# Side-chain choices in a minibinder against Virus Gp157

The binder covered a helical surface of Virus Gp157, from Lachnospiraceae, where nonpolar side chains lay among asparagines, glutamines and charged residues.

Target sequence: MKYFTSAAANKWIKSLEDEKSFYISLEDTANVYILAEGEEIEKPDYDYEQVNGEIAKLDYKVRKIRHAINIFNATTVLEGLNITIDEALVMMAQLNNRKNKLDCMRRRLPKERVNPMVSRAKSYVEYEYANYDINKVKVDYQQISEEITKIQLALDMCNQTKTFEINIE

Starting sequence of the 85-residue minibinder: SYRLNDDEAERIAAYLLRYVNNNPDLDLDDDEDFDYFEDAMQEVASDVLDPKYVDEIVDAMVEFARENSYDDLYELVQDMIDSLQ

Backbone model:
């Protein structure tokens, strides 16, 4: 039985996919050959059964490794965050959406004259008011930014240091 | 040009964040790695978006990733999706 970090497991997948790409390229270049009428050539070296078998072996290994990574991501709780890796990835996307909304809201003036070109009535002045505490939004924006960074660092550390079992022959 | 709504942005970002999490040594200056990242963009955009917007959004993500150099790929993904909302 052998233990891997997520980083090492993903490097292993990349090496297997690179090896598969070699066989795919070989197959792409040599699965057919072309002759003019009466032309004779030595046909390209291509063993379909061998190539097909090697690709199947590589594909098997990749899907077993990906499955193990998926289990690791779904079940491993990030130290200090009390959520799994998979939850943290979703949470980062959610926090980023809120951060984006708050970025717009924190830049608003408490009171701003409506542009006469978009006003409901051009004969009088209208004002747009923030219906929230702009300073609270500025603080929350900074806190969300810090939380996203904290999650990123926890993911980096976990993926480089925590190990899980991958059992392939 | 098409802008992602909040649900689309969350789903695309979560997918691509998972992709970079699973590929910590991804090097976007390497043409092969970039092509794999683009394939991931195509996969999630096809799953999340109306087909008529997929090519436009993938092209925009590719342009962002080519024009911007990031040390942190989580930050790259987040800023890239932000640029499309």
């Amino acid at each position: 039985m052998k233990y891997f970090t997520s980083a090492a497991a993903n490097k292993w997948i990349k090496s297997l996919e690179d090896e598969k790409s070699f066989y795919i390229s070989l197959e792409d270049t040599a699965n057919v050959y072309i002759l003019a009428e009466g032309e004779e050539i030595e046909k390209p070296d291509y063993d379909y059964e061998q190539v097909n078998g090697e690709i199947a072996k590589l594909d098997y290994k990749v899907r077993k490794i990906r499955h193990a990574i998926n289990i690791f991501n779904a079940t491993t709780v990030l130290e200090g965050l009390n959520i799994t890796i998979d939850e943290a990835l979703v949470m980062m996307a959610q926090l980023n959406n809120r951060k984006n909304k708050l970025d717009c809201m924190r830049r608003r003036l408490p009171k701003e004259r409506v542009n006469p070109m978009v006003s409901r009535a051009k004969s009088y002045v209208e004002y747009e008011y923030a219906n929230y505490d702009i300073n609270k939004v500025k603080v929350d924006y900074q806190q969300i930014s810090e939380e996203i960074t904290k999650i990123q660092l926890a993911l980096d550390m976990c993926n480089q240091t925590k190990t899980f079992e991958i059992n392939i022959e | 040009s098409y802008r992602l709504n909040d649900d689309e942005a969350e789903r695309i970002a979560a997918y691509l964040l998972r992709y970079v999490n699973n590929n910590p040594d991804l090097d976007l200056d390497d043409d092969e790695d970039f092509d794999y990242f683009e394939d991931a963009m195509q996969e999630v955009a096809s799953d999340v978006l109306d087909p008529k917007y997929v090519d436009e959004i993938v092209d925009a993500m590719v342009e962002f990733a080519r024009e911007n150099s990031y040390d942190d790929l989580y930050e790259l993904v987040q800023d890239m999706i932000d640029s499309l909302q």

At the start, binder helix 1 ran along target L89, M92, A93, Q94 and N97, while helix 4 met target M92, N96, Q152 and L155. Helix 2 and the preceding loop faced target K11, K14 and D18.

All structures and binding outcomes here were computed, and none was measured. Each trial made one mutation in the template, meaning the best design so far, and was compared with it.

## Trial 1: E10N

E10N, in helix 1, was predicted to be harmless. Glutamate had rested against target Q94 and N97 and hydrogen-bonded to N97. The shorter asparagine kept the packing without the bond. Binder D6 and Q85 also lost hydrogen bonds, perhaps offset by new packing of binder A14 against target V90. The template kept E10.

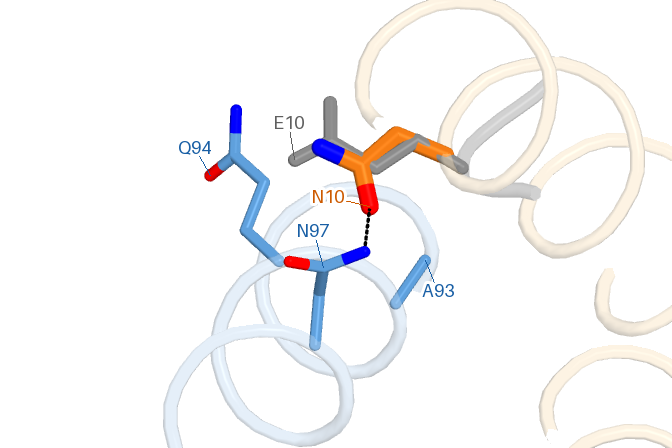
E10N beside target A93, Q94 and N97, with the old side chain gray, the new one orange and target residues blue. The close-ups each come from a single predicted structure, whose polar contacts are dashed; the text counts only contacts that most of the models share.

## Trial 2: A13Y

Enlarging a helix 1 residue with A13Y left the modelled interaction about as strong as before. Alanine had only grazed target A93, whereas tyrosine lay against A93 and N96 and hydrogen-bonded to N100. Binder L17, however, lost its contact with target A93, which may have cancelled the gain. The mutation was not retained.

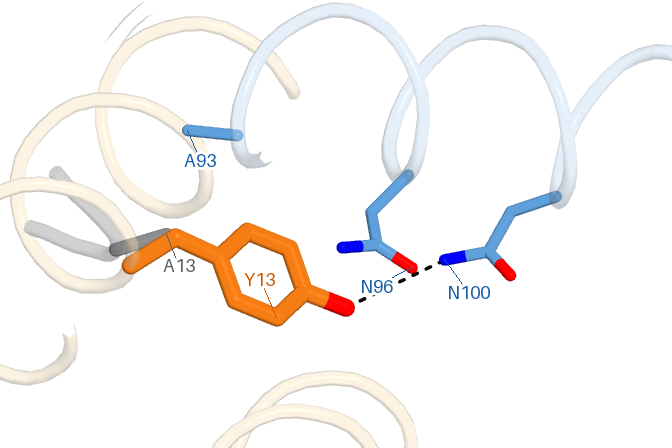
A13Y with target A93, N96 and N100.

## Trial 3: Q85N

At the binder's C-terminus, Q85N scored level with the template and was set aside. Glutamine had formed hydrogen bonds with target N97 and N100, while asparagine, one methylene shorter, scarcely reached N97. These bonds apparently contributed little, as is common at a mobile chain end.

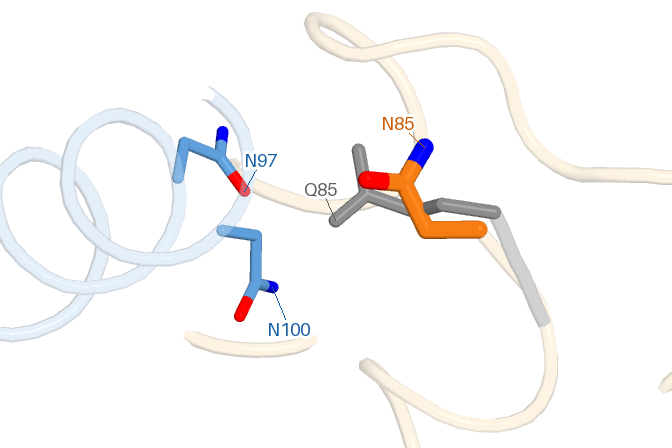
Q85N with target N97 and N100.

## Trial 4: Q78M

The predicted effect of Q78M, in helix 4, was large and positive. Glutamine had leaned on target N96. Methionine preserved that contact, added a backbone hydrogen bond to N96 and reached target I148, whose hydrocarbon side chain probably suited a flexible thioether better than an amide. Elsewhere, binder E10 and D72 gained hydrogen bonds to target Q94 and Q152, respectively. This variant became the template.

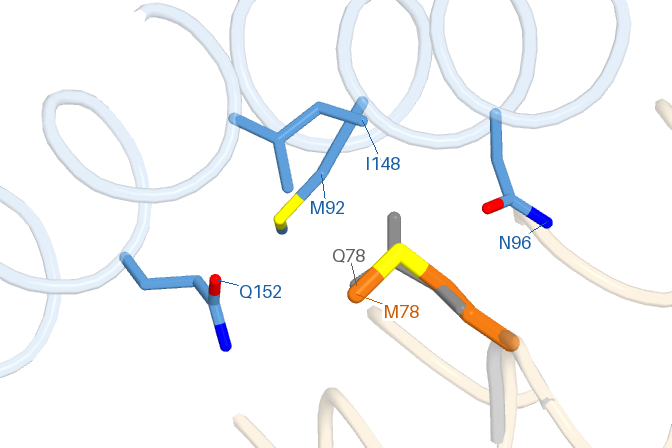
Q78M with target M92, N96, I148 and Q152.

## Trial 5: N21I

With N21I, in helix 1, the modelled interaction got much weaker. Asparagine had touched target L89 and hydrogen-bonded to N159. Isoleucine left L89 for target L155 and N159, bonding to the latter through the backbone. Binder D6 and L17 also lost contacts, suggesting that the β-branched side chain disturbed the seating of the helix. The template kept N21.

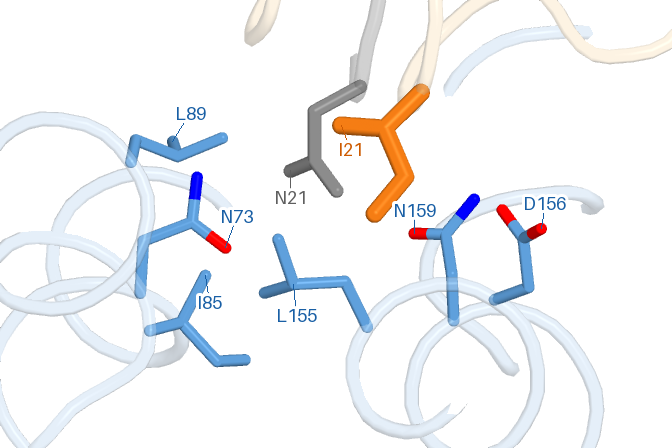
N21I with target I85, L89, L155 and N159.

## Trial 6: N21L

N21L scored below the template and was dropped. Leucine retained asparagine's contact with target L89, added packing against L155 and N159, and made a backbone hydrogen bond to N159. Meanwhile, binder N22 lost its bond to target N73, and binder Y74 lost contact with target L155. Leucine may have gained its contacts at its neighbors' expense.

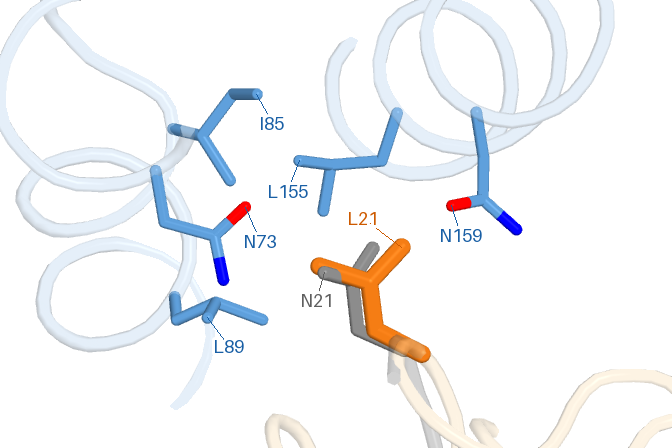
N21L with target N73, L89, L155 and N159.

## Trial 7: N22Q

Lengthening the next residue of helix 1 by N22Q was predicted to be harmful. The backbone hydrogen bond to target N10 survived, but the bond to target N73 disappeared. Both side chains carry an amide, so the likely cause was geometry, with the extra methylene moving that group out of position. N22 stayed.

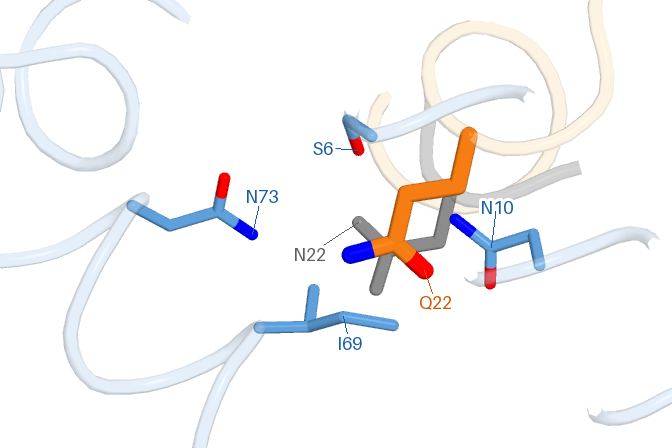
N22Q with target S6, N10, I69 and N73.

## Trial 8: Y74F

Y74F, in helix 4, had a neutral predicted effect. Phenylalanine sat against target M92, Q152 and L155 just as tyrosine had, which suggested that the ring did the work and the hydroxyl was dispensable. The template retained tyrosine.

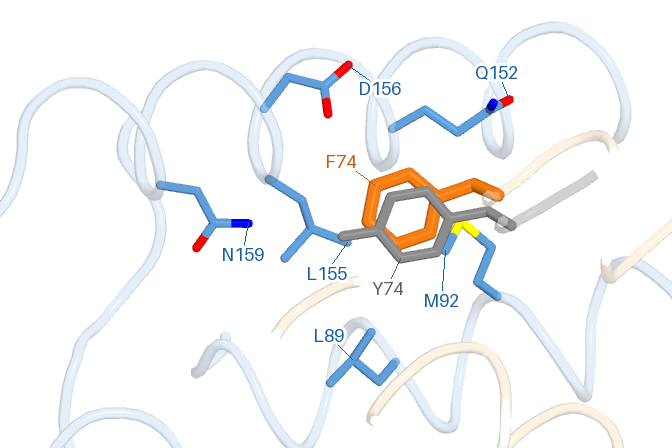
Y74F with target M92, Q152 and L155.

## Trial 9: E10N

Repeated on the template carrying M78, E10N had a negative predicted effect and was rejected. Here glutamate had both packed against and hydrogen-bonded to target Q94, and asparagine gave up that residue to touch N97. In trial 1 the Q94 packing had survived, which may explain why the same mutation fared differently in the two backgrounds.

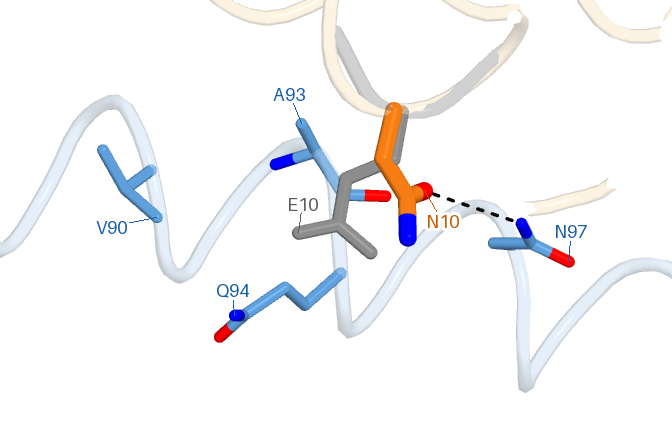
E10N with target V90, A93, Q94 and N97.

## Trial 10: R18S

The helix 1 mutation R18S was predicted to be harmless. Arginine had formed a salt bridge with target D86 and lain against L89, whereas serine merely brushed L89. Surface salt bridges often do little more than repay the cost of removing water from their charges, and that may have applied here. The template was unchanged.

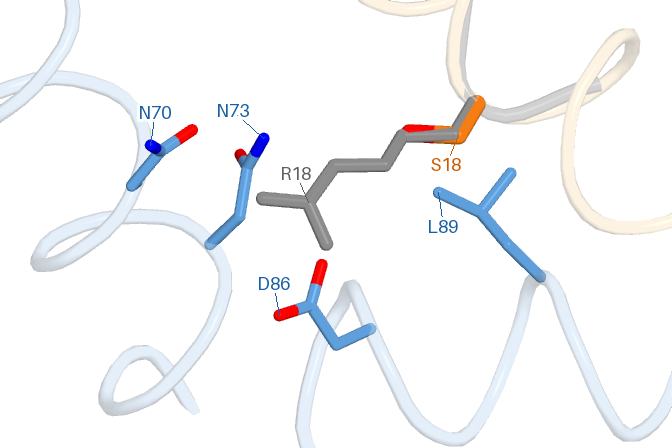
R18S with target N70, N73, D86 and L89.

## Trial 11: Y36F

In helix 2, Y36F scored about the same as the template. Tyrosine had made only glancing contact with target K14 and D18. Phenylalanine settled against K14, and binder Y74 gained a hydrogen bond to target N159. These additions seemed to count for little, and Y36 remained.

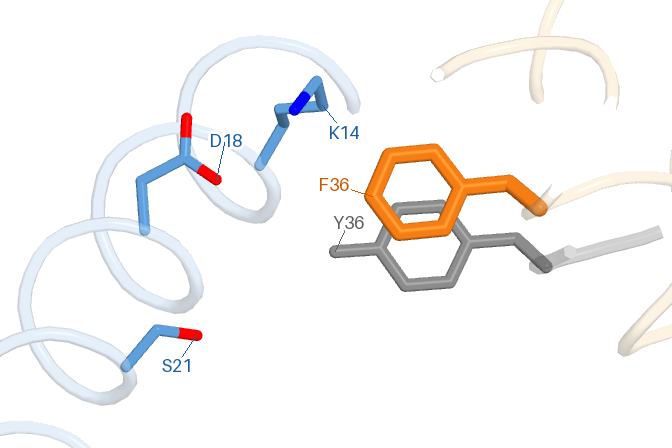
Y36F with target K14, D18 and S21.

## Trial 12: N21F

N21F made the modelled interaction stronger. In place of asparagine's contact with target L89, phenylalanine packed against target I85, L155 and N159, with a backbone hydrogen bond to N159. Isoleucine and leucine had also reached L155 and N159, so nonpolar character alone could not explain the gain. Only the aromatic ring extended to I85, making its reach and flat shape the likely advantage. F21 joined M78 in the template.

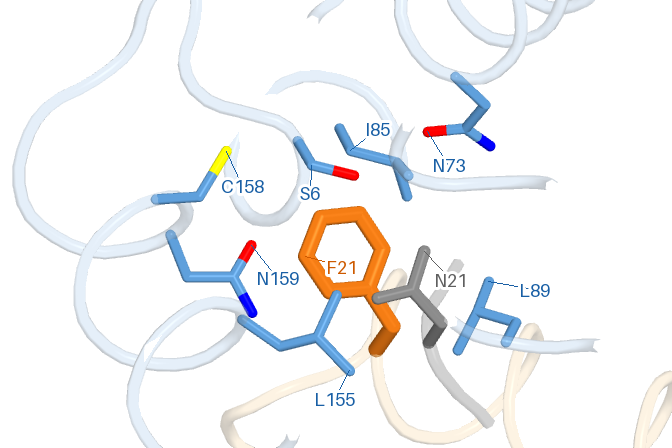
N21F with target I85, L89, L155, C158 and N159.

## Trial 13: E10M

E10M was predicted to be very harmful and was discarded. In this template, glutamate had contacted target Q94 and N97 and hydrogen-bonded to N97. The methionine variant could not be placed reliably on the target, so its contacts were unknown. Losing a polar partner for those amides was one possible cause.

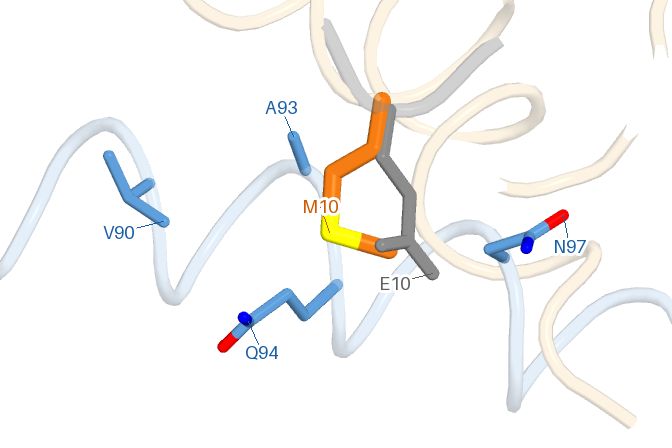
E10M superimposed on the template's pose, with target V90, A93, Q94 and N97.

## Trial 14: L17I

Exchanging isomers in helix 1 with L17I weakened the modelled interaction. Isoleucine kept leucine's contacts with target M92 and A93 and added L89. Along the helix, however, binder E10 moved from target N97 to A93, and binder A14 lost target V90. Branching close to the backbone may have shifted the helix at a cost that new contacts did not repay. L17 was kept.

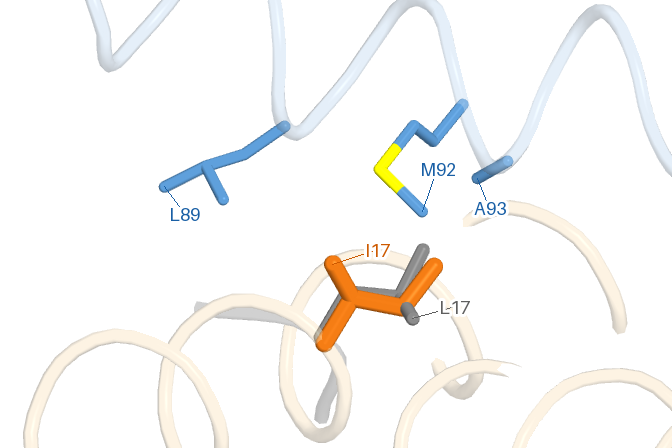
L17I with target L89, M92 and A93.

## Trial 15: M78Y

M78Y produced no appreciable predicted change. Methionine had by now been touching target M92, N96 and I148, and tyrosine held N96 and I148 without M92. Both residues reached I148, as the original glutamine had not, supporting the inference that this contact mattered. Methionine stayed in the template.

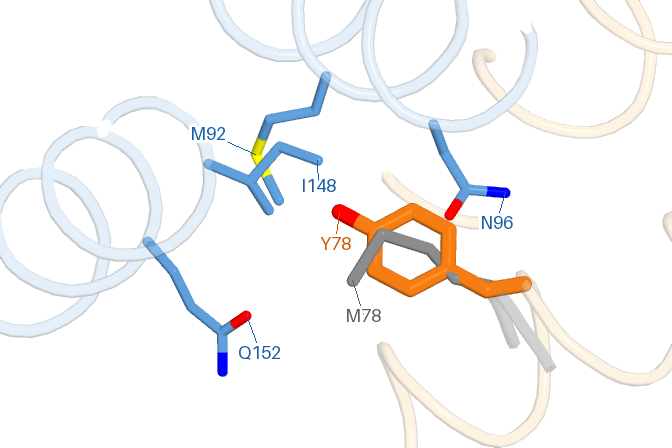
M78Y with target M92, N96, I148 and Q152.

## Trial 16: Y74V

Y74V scored far below the template and was not carried forward. The small valine still touched target Q152 but lost M92 and L155, and a salt bridge between binder D33 and target K14 did not compensate. Together with the neutral Y74F, this pointed to a need for a large ring across the nonpolar patch.

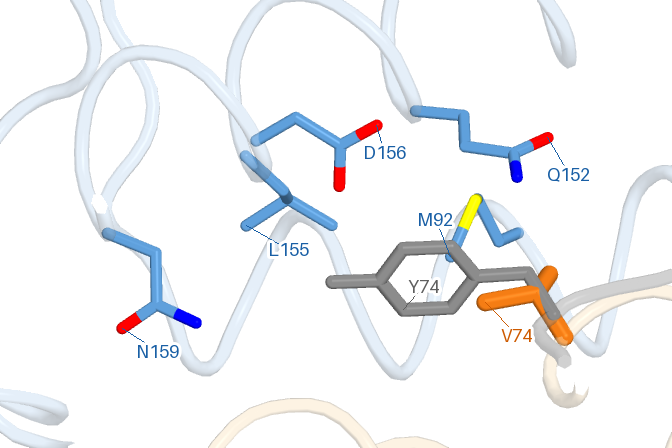
Y74V with target M92, Q152 and L155.

## Trial 17: D72N

D72N, in the loop before helix 4, was predicted to be helpful. Both aspartate and asparagine hydrogen-bonded to target Q152, but binder E75 now bonded to Q152 too, and binder E10 switched its bond from target N97 to Q94. Removing a negative charge may also have eased repulsion from target D156, which had been close to binder D72 in the starting model. The mutation was adopted.

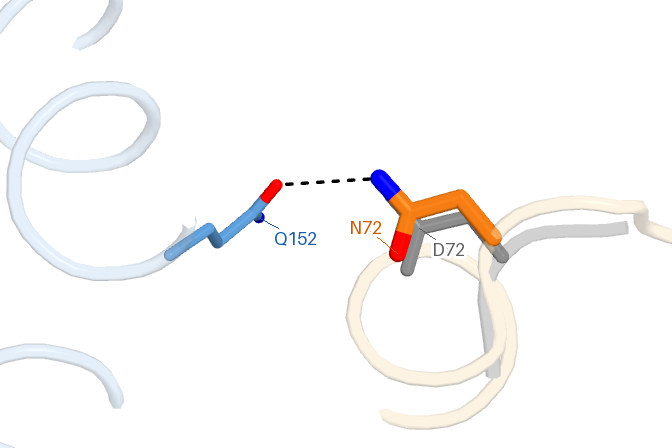
D72N with target Q152.

## What the target wanted from a binder

The best design combined Q78M, N21F and D72N. It scored far above the start, and its interface was predicted with confidence.

Final sequence: SYRLNDDEAERIAAYLLRYVFNNPDLDLDDDEDFDYFEDAMQEVASDVLDPKYVDEIVDAMVEFARENSYDNLYELVMDMIDSLQ

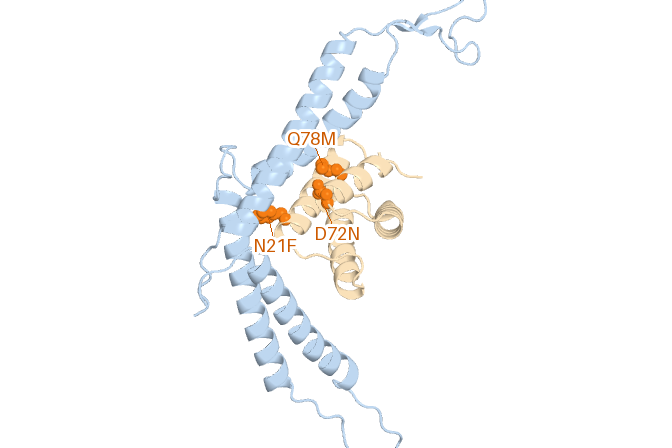
The final complex, with the target pale blue, the binder pale orange and the side chains changed by N21F, D72N and Q78M as orange spheres.

The predictions favored a nonpolar center built from binder helices 1 and 4. It comprised leucine at 17 against target M92 and A93, phenylalanine at 21 reaching target I85, tyrosine or phenylalanine at 74 over target M92 and L155, and methionine or tyrosine at 78 reaching target I148.

Around that center, they favored polar side chains of suitable length and charge: glutamate at binder position 10 beside target Q94 and N97, asparagine at 22 near target N10 and N73, and neutral asparagine at 72 beside target Q152. Binder positions 13, 18, 36 and 85 tolerated the one substitution tried at each.

The predictions disfavored β-branched replacements at binder positions 17, 21 and 74, leucine at 21, a longer amide at 22 and, once M78 was present, asparagine or methionine at 10. Added contacts alone did not ensure a predicted gain, which seemed to depend on side chains fitting the surface without displacing useful neighbors.